# Minibinder mutations at the surface of a pentatricopeptide repeat protein

The target was a pentatricopeptide repeat-containing protein from Mesangiospermae, possibly a single domain of it.

Target sequence: MSSSIPLRHLRHLSTATSKTPTSSSSVSISQAKAKLRTEYDPDKAVEIYSSVSKNYSSPSSSRYAQDLTVRRLAKSRRFSDIESFIESHKRDPKIVQEPFLSTLIRSYGVAGMLDHAINTFDQMEQLGTPRSAISFNSLLNACIQSRQYDKVPPSVR

Starting binder sequence: ESLNEIIRKVLKKIAKLLEEAPVNGESMKKLIDEVLKLLDELEKFTGDKDDFDIEEIKKNAKKAIEEFFKDLKD

All structures and all effects of mutation were inferred from computational predictions rather than measured.

## The binder loop and neighboring helices

The first design carried F52I, at a binder loop residue that lay against target R131, S132 and F136. The predicted verdict was detrimental relative to the parent (the best design so far, here the starting binder), which was kept. I52 reached only target R131, and binder N60 lost its hydrogen bond to target N141. The shorter, branched side chain probably could not cover as much surface as the aromatic ring.

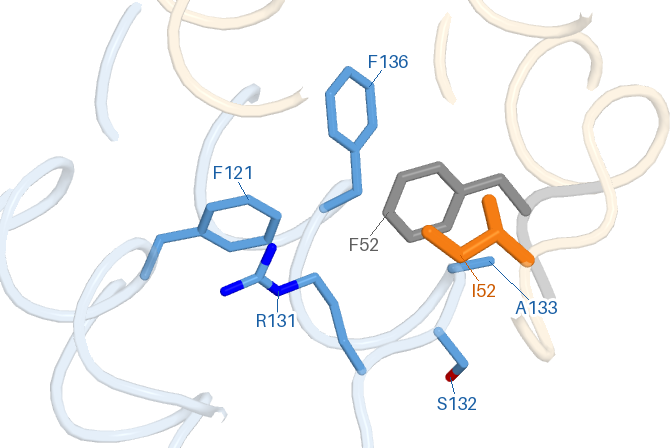
F52I near target F121, R131, S132, A133 and F136, with the old side chain in gray, the new one in orange and target residues in blue. Here and below, any dashes link polar atoms that lie close in one sampled model; the discussion ignores those that don't recur across predictions.

The next design combined I7F in binder helix 1 with I57H in helix 3. I7 had touched target F121 and F136, and I57 had touched target A133 and F136. If the pair were adopted, the target was expected to be held far more weakly, so the parent stayed. No reliable bound arrangement emerged. A bulkier ring at 7 may have crowded the nonpolar patch, or a polar histidine at 57 may have suited it poorly.

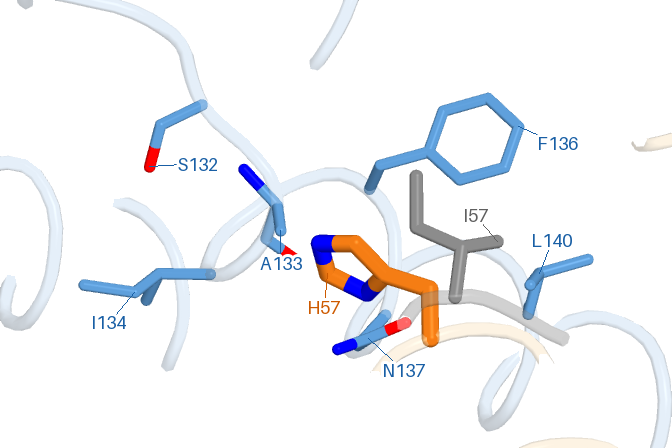
I57H, laid onto the parent's pose, beside target A133, F136, N137 and L140.

K12P and I14V both altered binder helix 1, where K12 formed a salt bridge with target D115 and leaned on I118, and I14 met target C143. Predicted binding for this pair was lower, and it was dropped. The binder could not be placed with confidence. Proline removes the charge and a backbone hydrogen-bond donor that the helix needs, while valine shortens a nonpolar contact; either could have contributed.

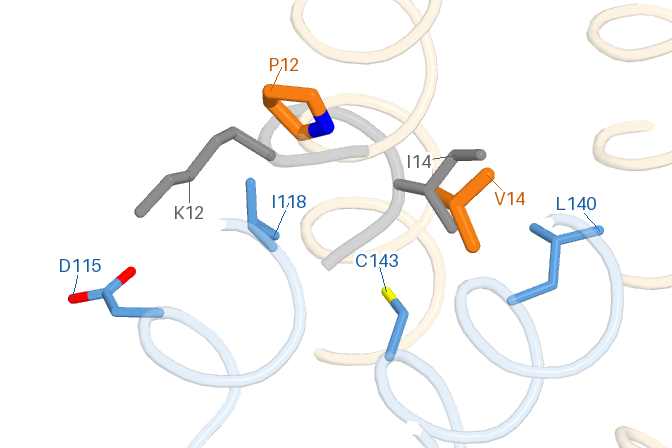
K12P and I14V with target D115, I118, L140 and C143.

## Contacts across the three helices

K12R changed the same partner of target D115 and I118. It came with F68Y in binder helix 3, where the phenylalanine rested against target I144, R147 and Q148. This design was predicted to bind about as well as the parent and did not replace it. R12 kept the salt bridge but left I118, Y68 kept I144 and R147 but left Q148, and binder L18 lost target C143. Preserving the positive charge and the aromatic ring may have been enough.

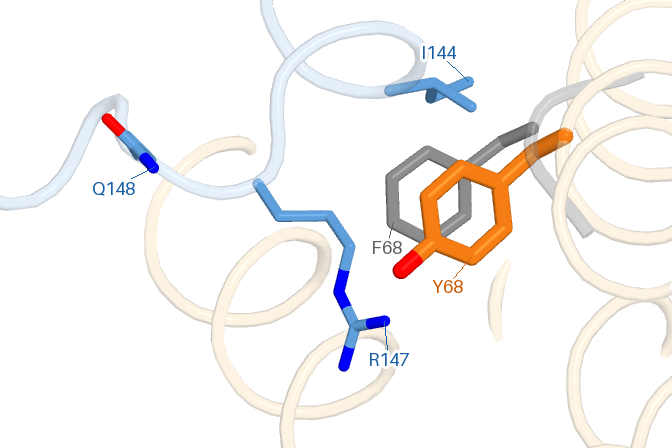
F68Y beside target I144, R147 and Q148.

L42K and A61I were introduced together. L42, in binder helix 2, contacted target F136, whereas A61 in helix 3 only grazed target L140 and I144. The mutations made the modelled binder far less sticky toward the target and were discarded. The complex was too uncertain for contacts to be read. A charge beside F136 would probably be costly to bury, although isoleucine may also have been too large for position 61.

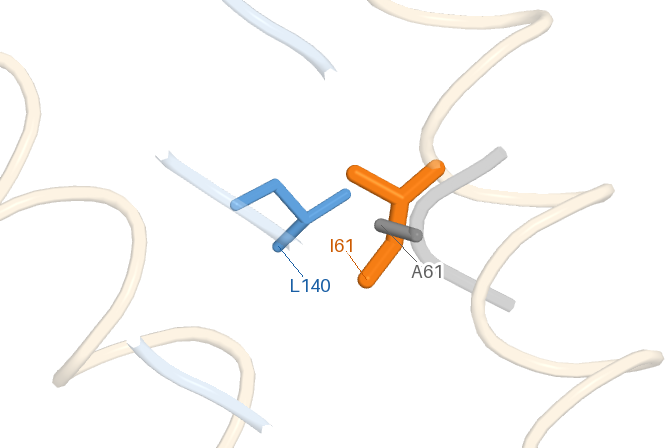
A61I next to target L140.

Another design paired V23P, at a binder loop position with no consistent target contact, with L39P, at a helix 2 residue touching target F136. The computed verdict was strongly detrimental, and the parent was retained. No dependable binding mode was found. Proline at 39 could have both distorted the helix and removed a nonpolar contact, but its effect was not separated from that of V23P.

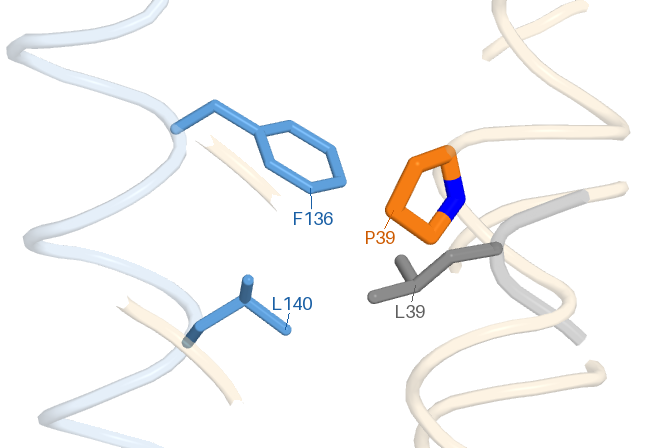
L39P, superimposed on the parent's pose, near target F136 and L140.

R8Q was combined with A61M. In binder helix 1, R8 lay along target I118 and formed a salt bridge with D122, while A61 made only glancing contact with target L140 and I144. Adopting these mutations was expected to weaken the hold on the target greatly, so neither was kept. The binder's placement was unresolved. Neutral glutamine cannot form the salt bridge, and methionine may have overfilled position 61. Both enlargements of A61 had accompanied another mutation, leaving its own tolerance unknown.

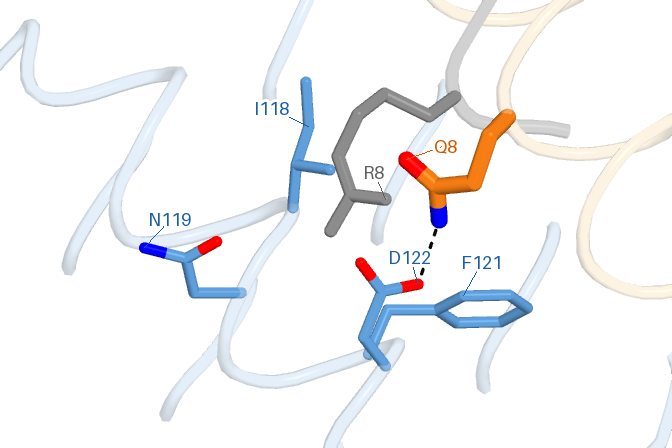
R8Q with target I118, N119, F121 and D122.

## Helix 3 and the polar contacts

L72Y altered a residue near the end of binder helix 3 that had no persistent contact with the target. Predicted binding was lower, and the parent remained. Y72 did reach target P153, so the contacts did not explain the decline. An added contact was not in itself a sign of a better design.

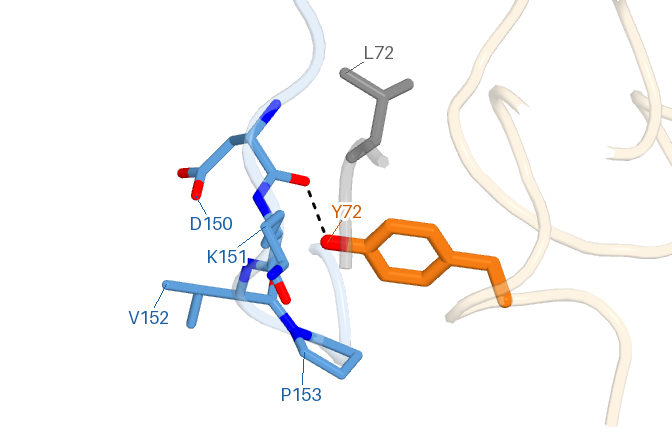
L72Y near target D150, K151, V152 and P153, with the old binder laid onto the new pose.

V23E changed the binder loop residue that lacked a stable target partner, and the accompanying I65F changed a helix 3 residue touching target I144. The design was modelled as binding much like the parent and was not carried forward. E23 formed a salt bridge with target R147 and F65 stayed against I144, but binder N60 lost its hydrogen bond to target N141. Gains and losses may have cancelled, or the new ion pair may have been too exposed to add much.

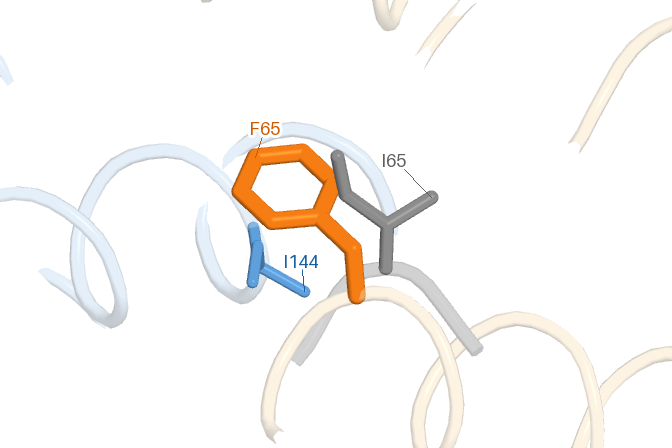
I65F beside target I144.

N60D replaced an asparagine in binder helix 3 that sat against target N137 and hydrogen-bonded to both N137 and N141. This single mutation left the binder far less sticky in the prediction and was rejected. No trustworthy complex was obtained. Aspartate is nearly the same size as asparagine, so chemistry was the likelier cause: it lacks the amide hydrogen-bond donor and places a negative charge against neutral partners.

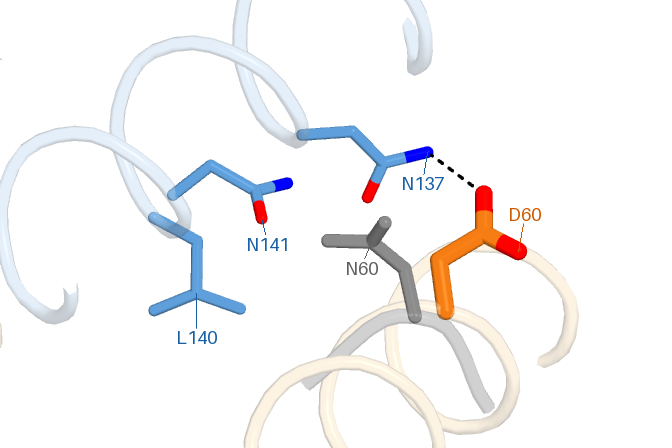
N60D with target N137, L140 and N141.

N4K and I14N were made together in binder helix 1. N4 had touched target D122 and hydrogen-bonded to R131, and I14 had contacted target C143. The predicted effect was severely detrimental, and the parent stood. The binder had no well-defined position on the target. Lysine may have been repelled by R131 despite the nearby D122, and asparagine would have made a nonpolar contact polar; their shares could not be distinguished.

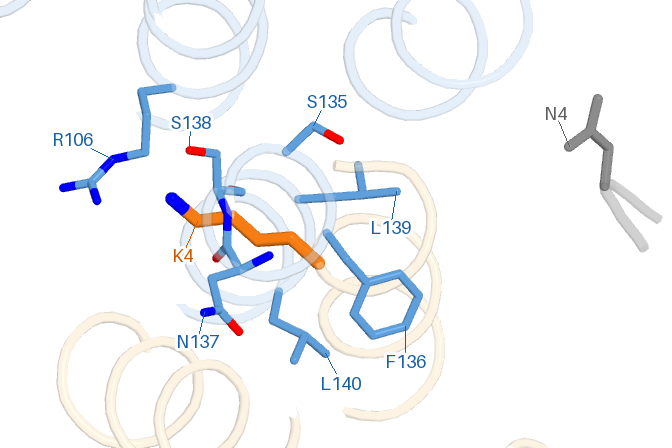
N4K, laid onto the parent's pose, shown with target R106, F136, N137, L139 and L140.

## The nonpolar face

L39R changed only the binder helix 2 leucine that lay against target F136. With this mutation, the target was expected to be held far more weakly, and it was not adopted. Again, no credible bound structure emerged. Together with the earlier proline design, this suggested that position 39 needs a nonpolar, helix-compatible side chain.

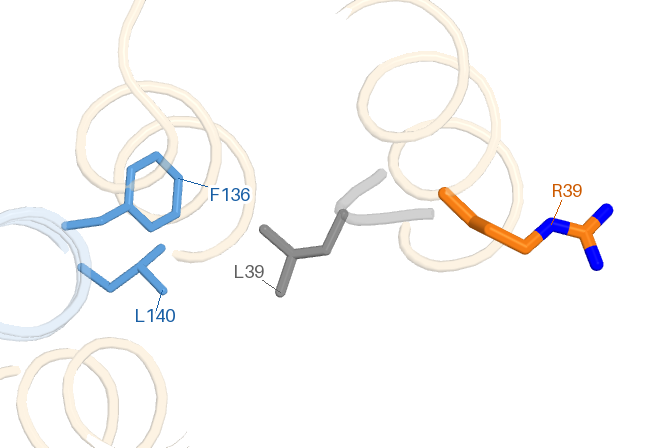
L39R, superimposed on the parent's pose, beside target F136 and L140.

L31V and A64L formed the next design. L31, in binder helix 2, had no regular target contact, and A64 in helix 3 just brushed target N141 and I144. Predicted binding was far higher, and this design became the parent. V31 remained away from the target, whereas L64 nestled against target L140, N141 and I144. Binder A15 also gained contact with target R147, although binder L18 lost target C143 and binder N60 lost its hydrogen bond to target N141. Leucine plausibly filled space that alanine had left empty, but neither mutation was tested alone, and an indirect contribution from V31 remained possible.

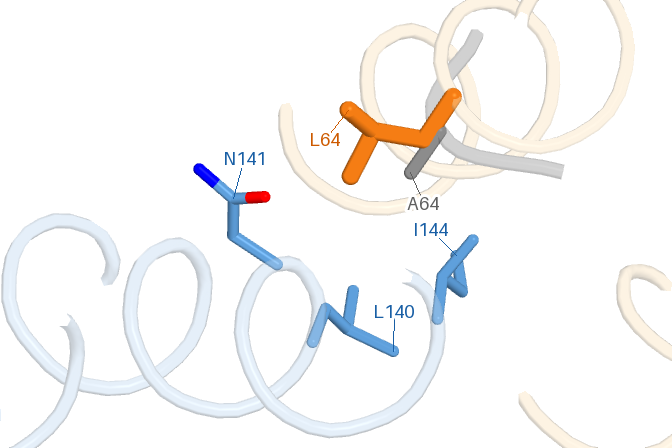
A64L with target L140, N141 and I144.

L42F was then made in the new parent, at the binder helix 2 leucine contacting target F136. The design was predicted to bind more loosely and was set aside. F42 still met F136, and binder F52 gained contact with target F121. These contacts offered no clear reason for the decline, although the larger ring may have disturbed nearby packing.

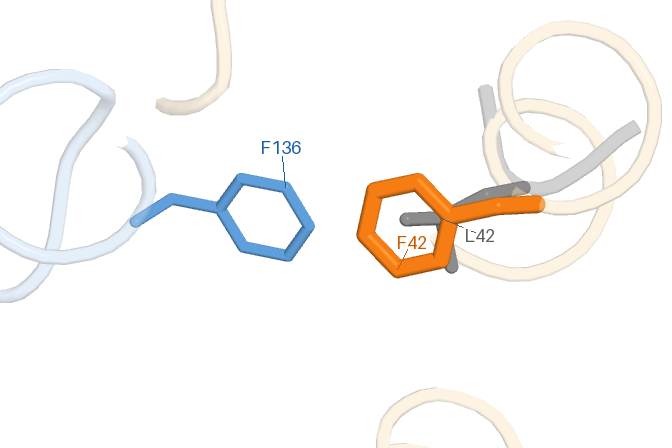
L42F beside target F136.

L11I altered a binder helix 1 residue that, in this parent, touched target I118, L139 and C143. The mutation made the modelled binder stickier and was carried forward with L31V and A64L. I11 kept those partners and also reached target L114. Because leucine and isoleucine are similar in size and hydrophobicity, the gain probably came from shape, with the shifted branch point fitting this patch more closely.

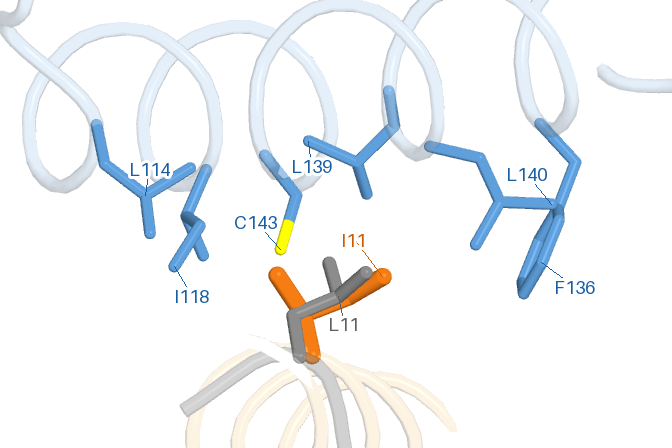
L11I among target L114, I118, F136, L139, L140 and C143.

## Around the nonpolar face

D51A changed a binder loop residue that touched target S132 and made a backbone-to-backbone hydrogen bond with target A133. The predicted effect was inconsequential, and the parent was kept. A51 only skimmed target R131 and S132, and the hydrogen bond was no longer seen. The aspartate's contacts therefore seemed to contribute little.

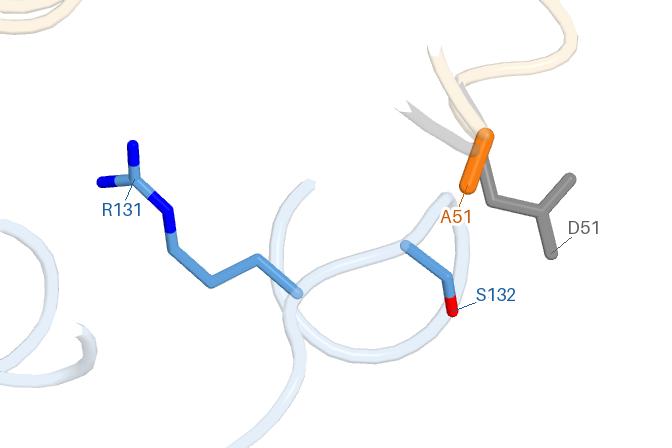
D51A near target R131 and S132.

F68Y was next tested alone, at the binder helix 3 ring that now contacted target I144, R147, Q148 and K151. The target was expected to be held about equally tightly, so the parent was unchanged. Y68 retained all these partners except K151. Consistent with the earlier K12R and F68Y design, the ring appeared to preserve the main packing, while the hydroxyl offered no evident benefit.

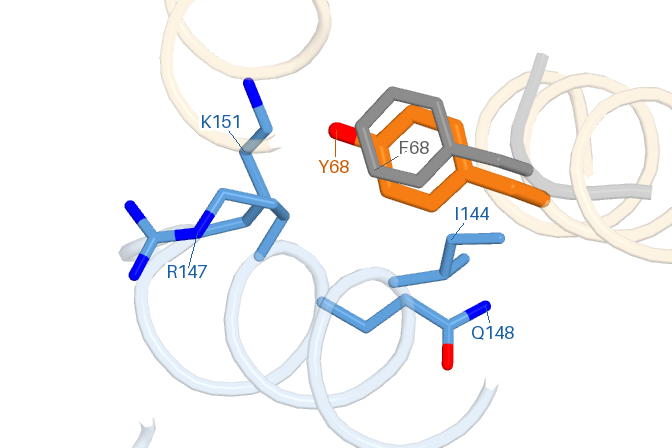
F68Y with target I144, R147, Q148 and K151.

L42F was revisited in the parent that now contained I11, with binder L42 still against target F136. Predicted binding was steady, and the mutation was not retained. F42 again contacted F136, while binder D51 lost its contact with target S132. The two parents differed only at position 11, suggesting that tolerance for the ring depended on the surrounding packing. It was an improvement in neither.

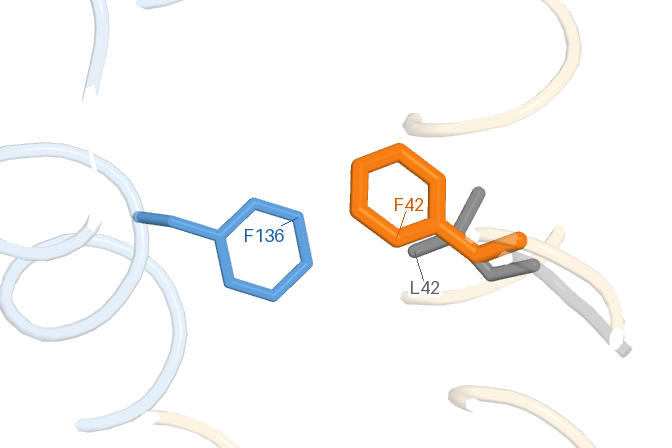
L42F in the I11-containing binder, beside target F136.

E19D shortened a binder helix 1 residue that formed a salt bridge with target R147. This design was predicted to bind essentially like the parent, which was retained. D19 preserved the bridge but lay near the like charge of target D150, and binder D51 lost its backbone hydrogen bond to target A133. Either acidic side chain apparently served at this position.

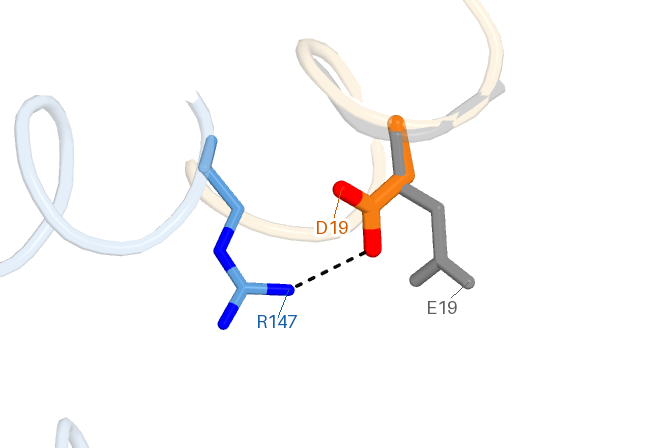
E19D beside target R147.

## The resulting interface

The best design carried L11I, L31V and A64L. It was predicted to bind far better than the starting binder, with a confidently modelled interface.

Final binder sequence: ESLNEIIRKVIKKIAKLLEEAPVNGESMKKVIDEVLKLLDELEKFTGDKDDFDIEEIKKNAKKLIEEFFKDLKD

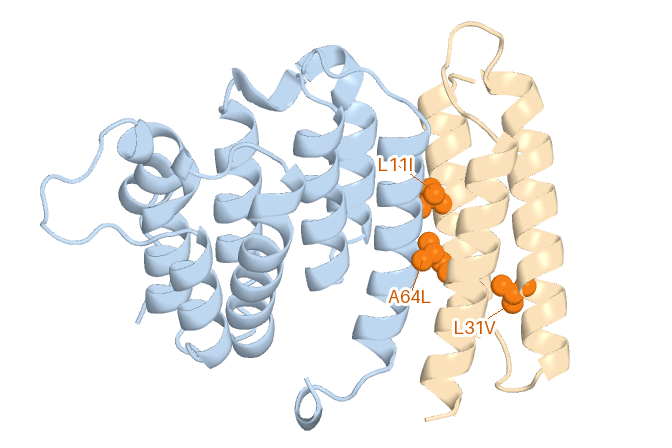
The whole final complex, with the target in pale blue, the binder in pale orange and the side chains that differ from the start as orange spheres.

The predictions favored close nonpolar coverage of the target's helical face. Binder I7, L39, L42 and I57 surrounded target F136, and aromatic F52 covered target F121, R131 and S132. Isoleucine was preferred to leucine at binder position 11, against target L114, I118, L139 and C143. Binder L64 lay against target L140, N141 and I144, although its benefit was seen only together with V31. Binder I14 met target C143, while L18 and either phenylalanine or tyrosine at 68 covered target I144 and R147.

Among the polar contacts, the clearest predicted preference was for a neutral amide at binder position 60, facing target N137. The best design also paired binder N4 with target R131, R8 with target D122, K12 with target D115 and E19 with target R147. The individual importance of the first three pairs was not isolated. Position 19 accepted either acid, and position 51 tolerated alanine.

The predictions argued against a charge at binder position 39 or 60, isoleucine in place of F52, and tyrosine at 72, and they gave no reason to enlarge L42. Evidence from paired mutations also discouraged prolines within the binder helices, polar or charged residues at 14, 42 and 57, and bulk at 7 and 61. Overall, they favored nonpolar side chains of well-matched shape, bordered by complementary polar groups.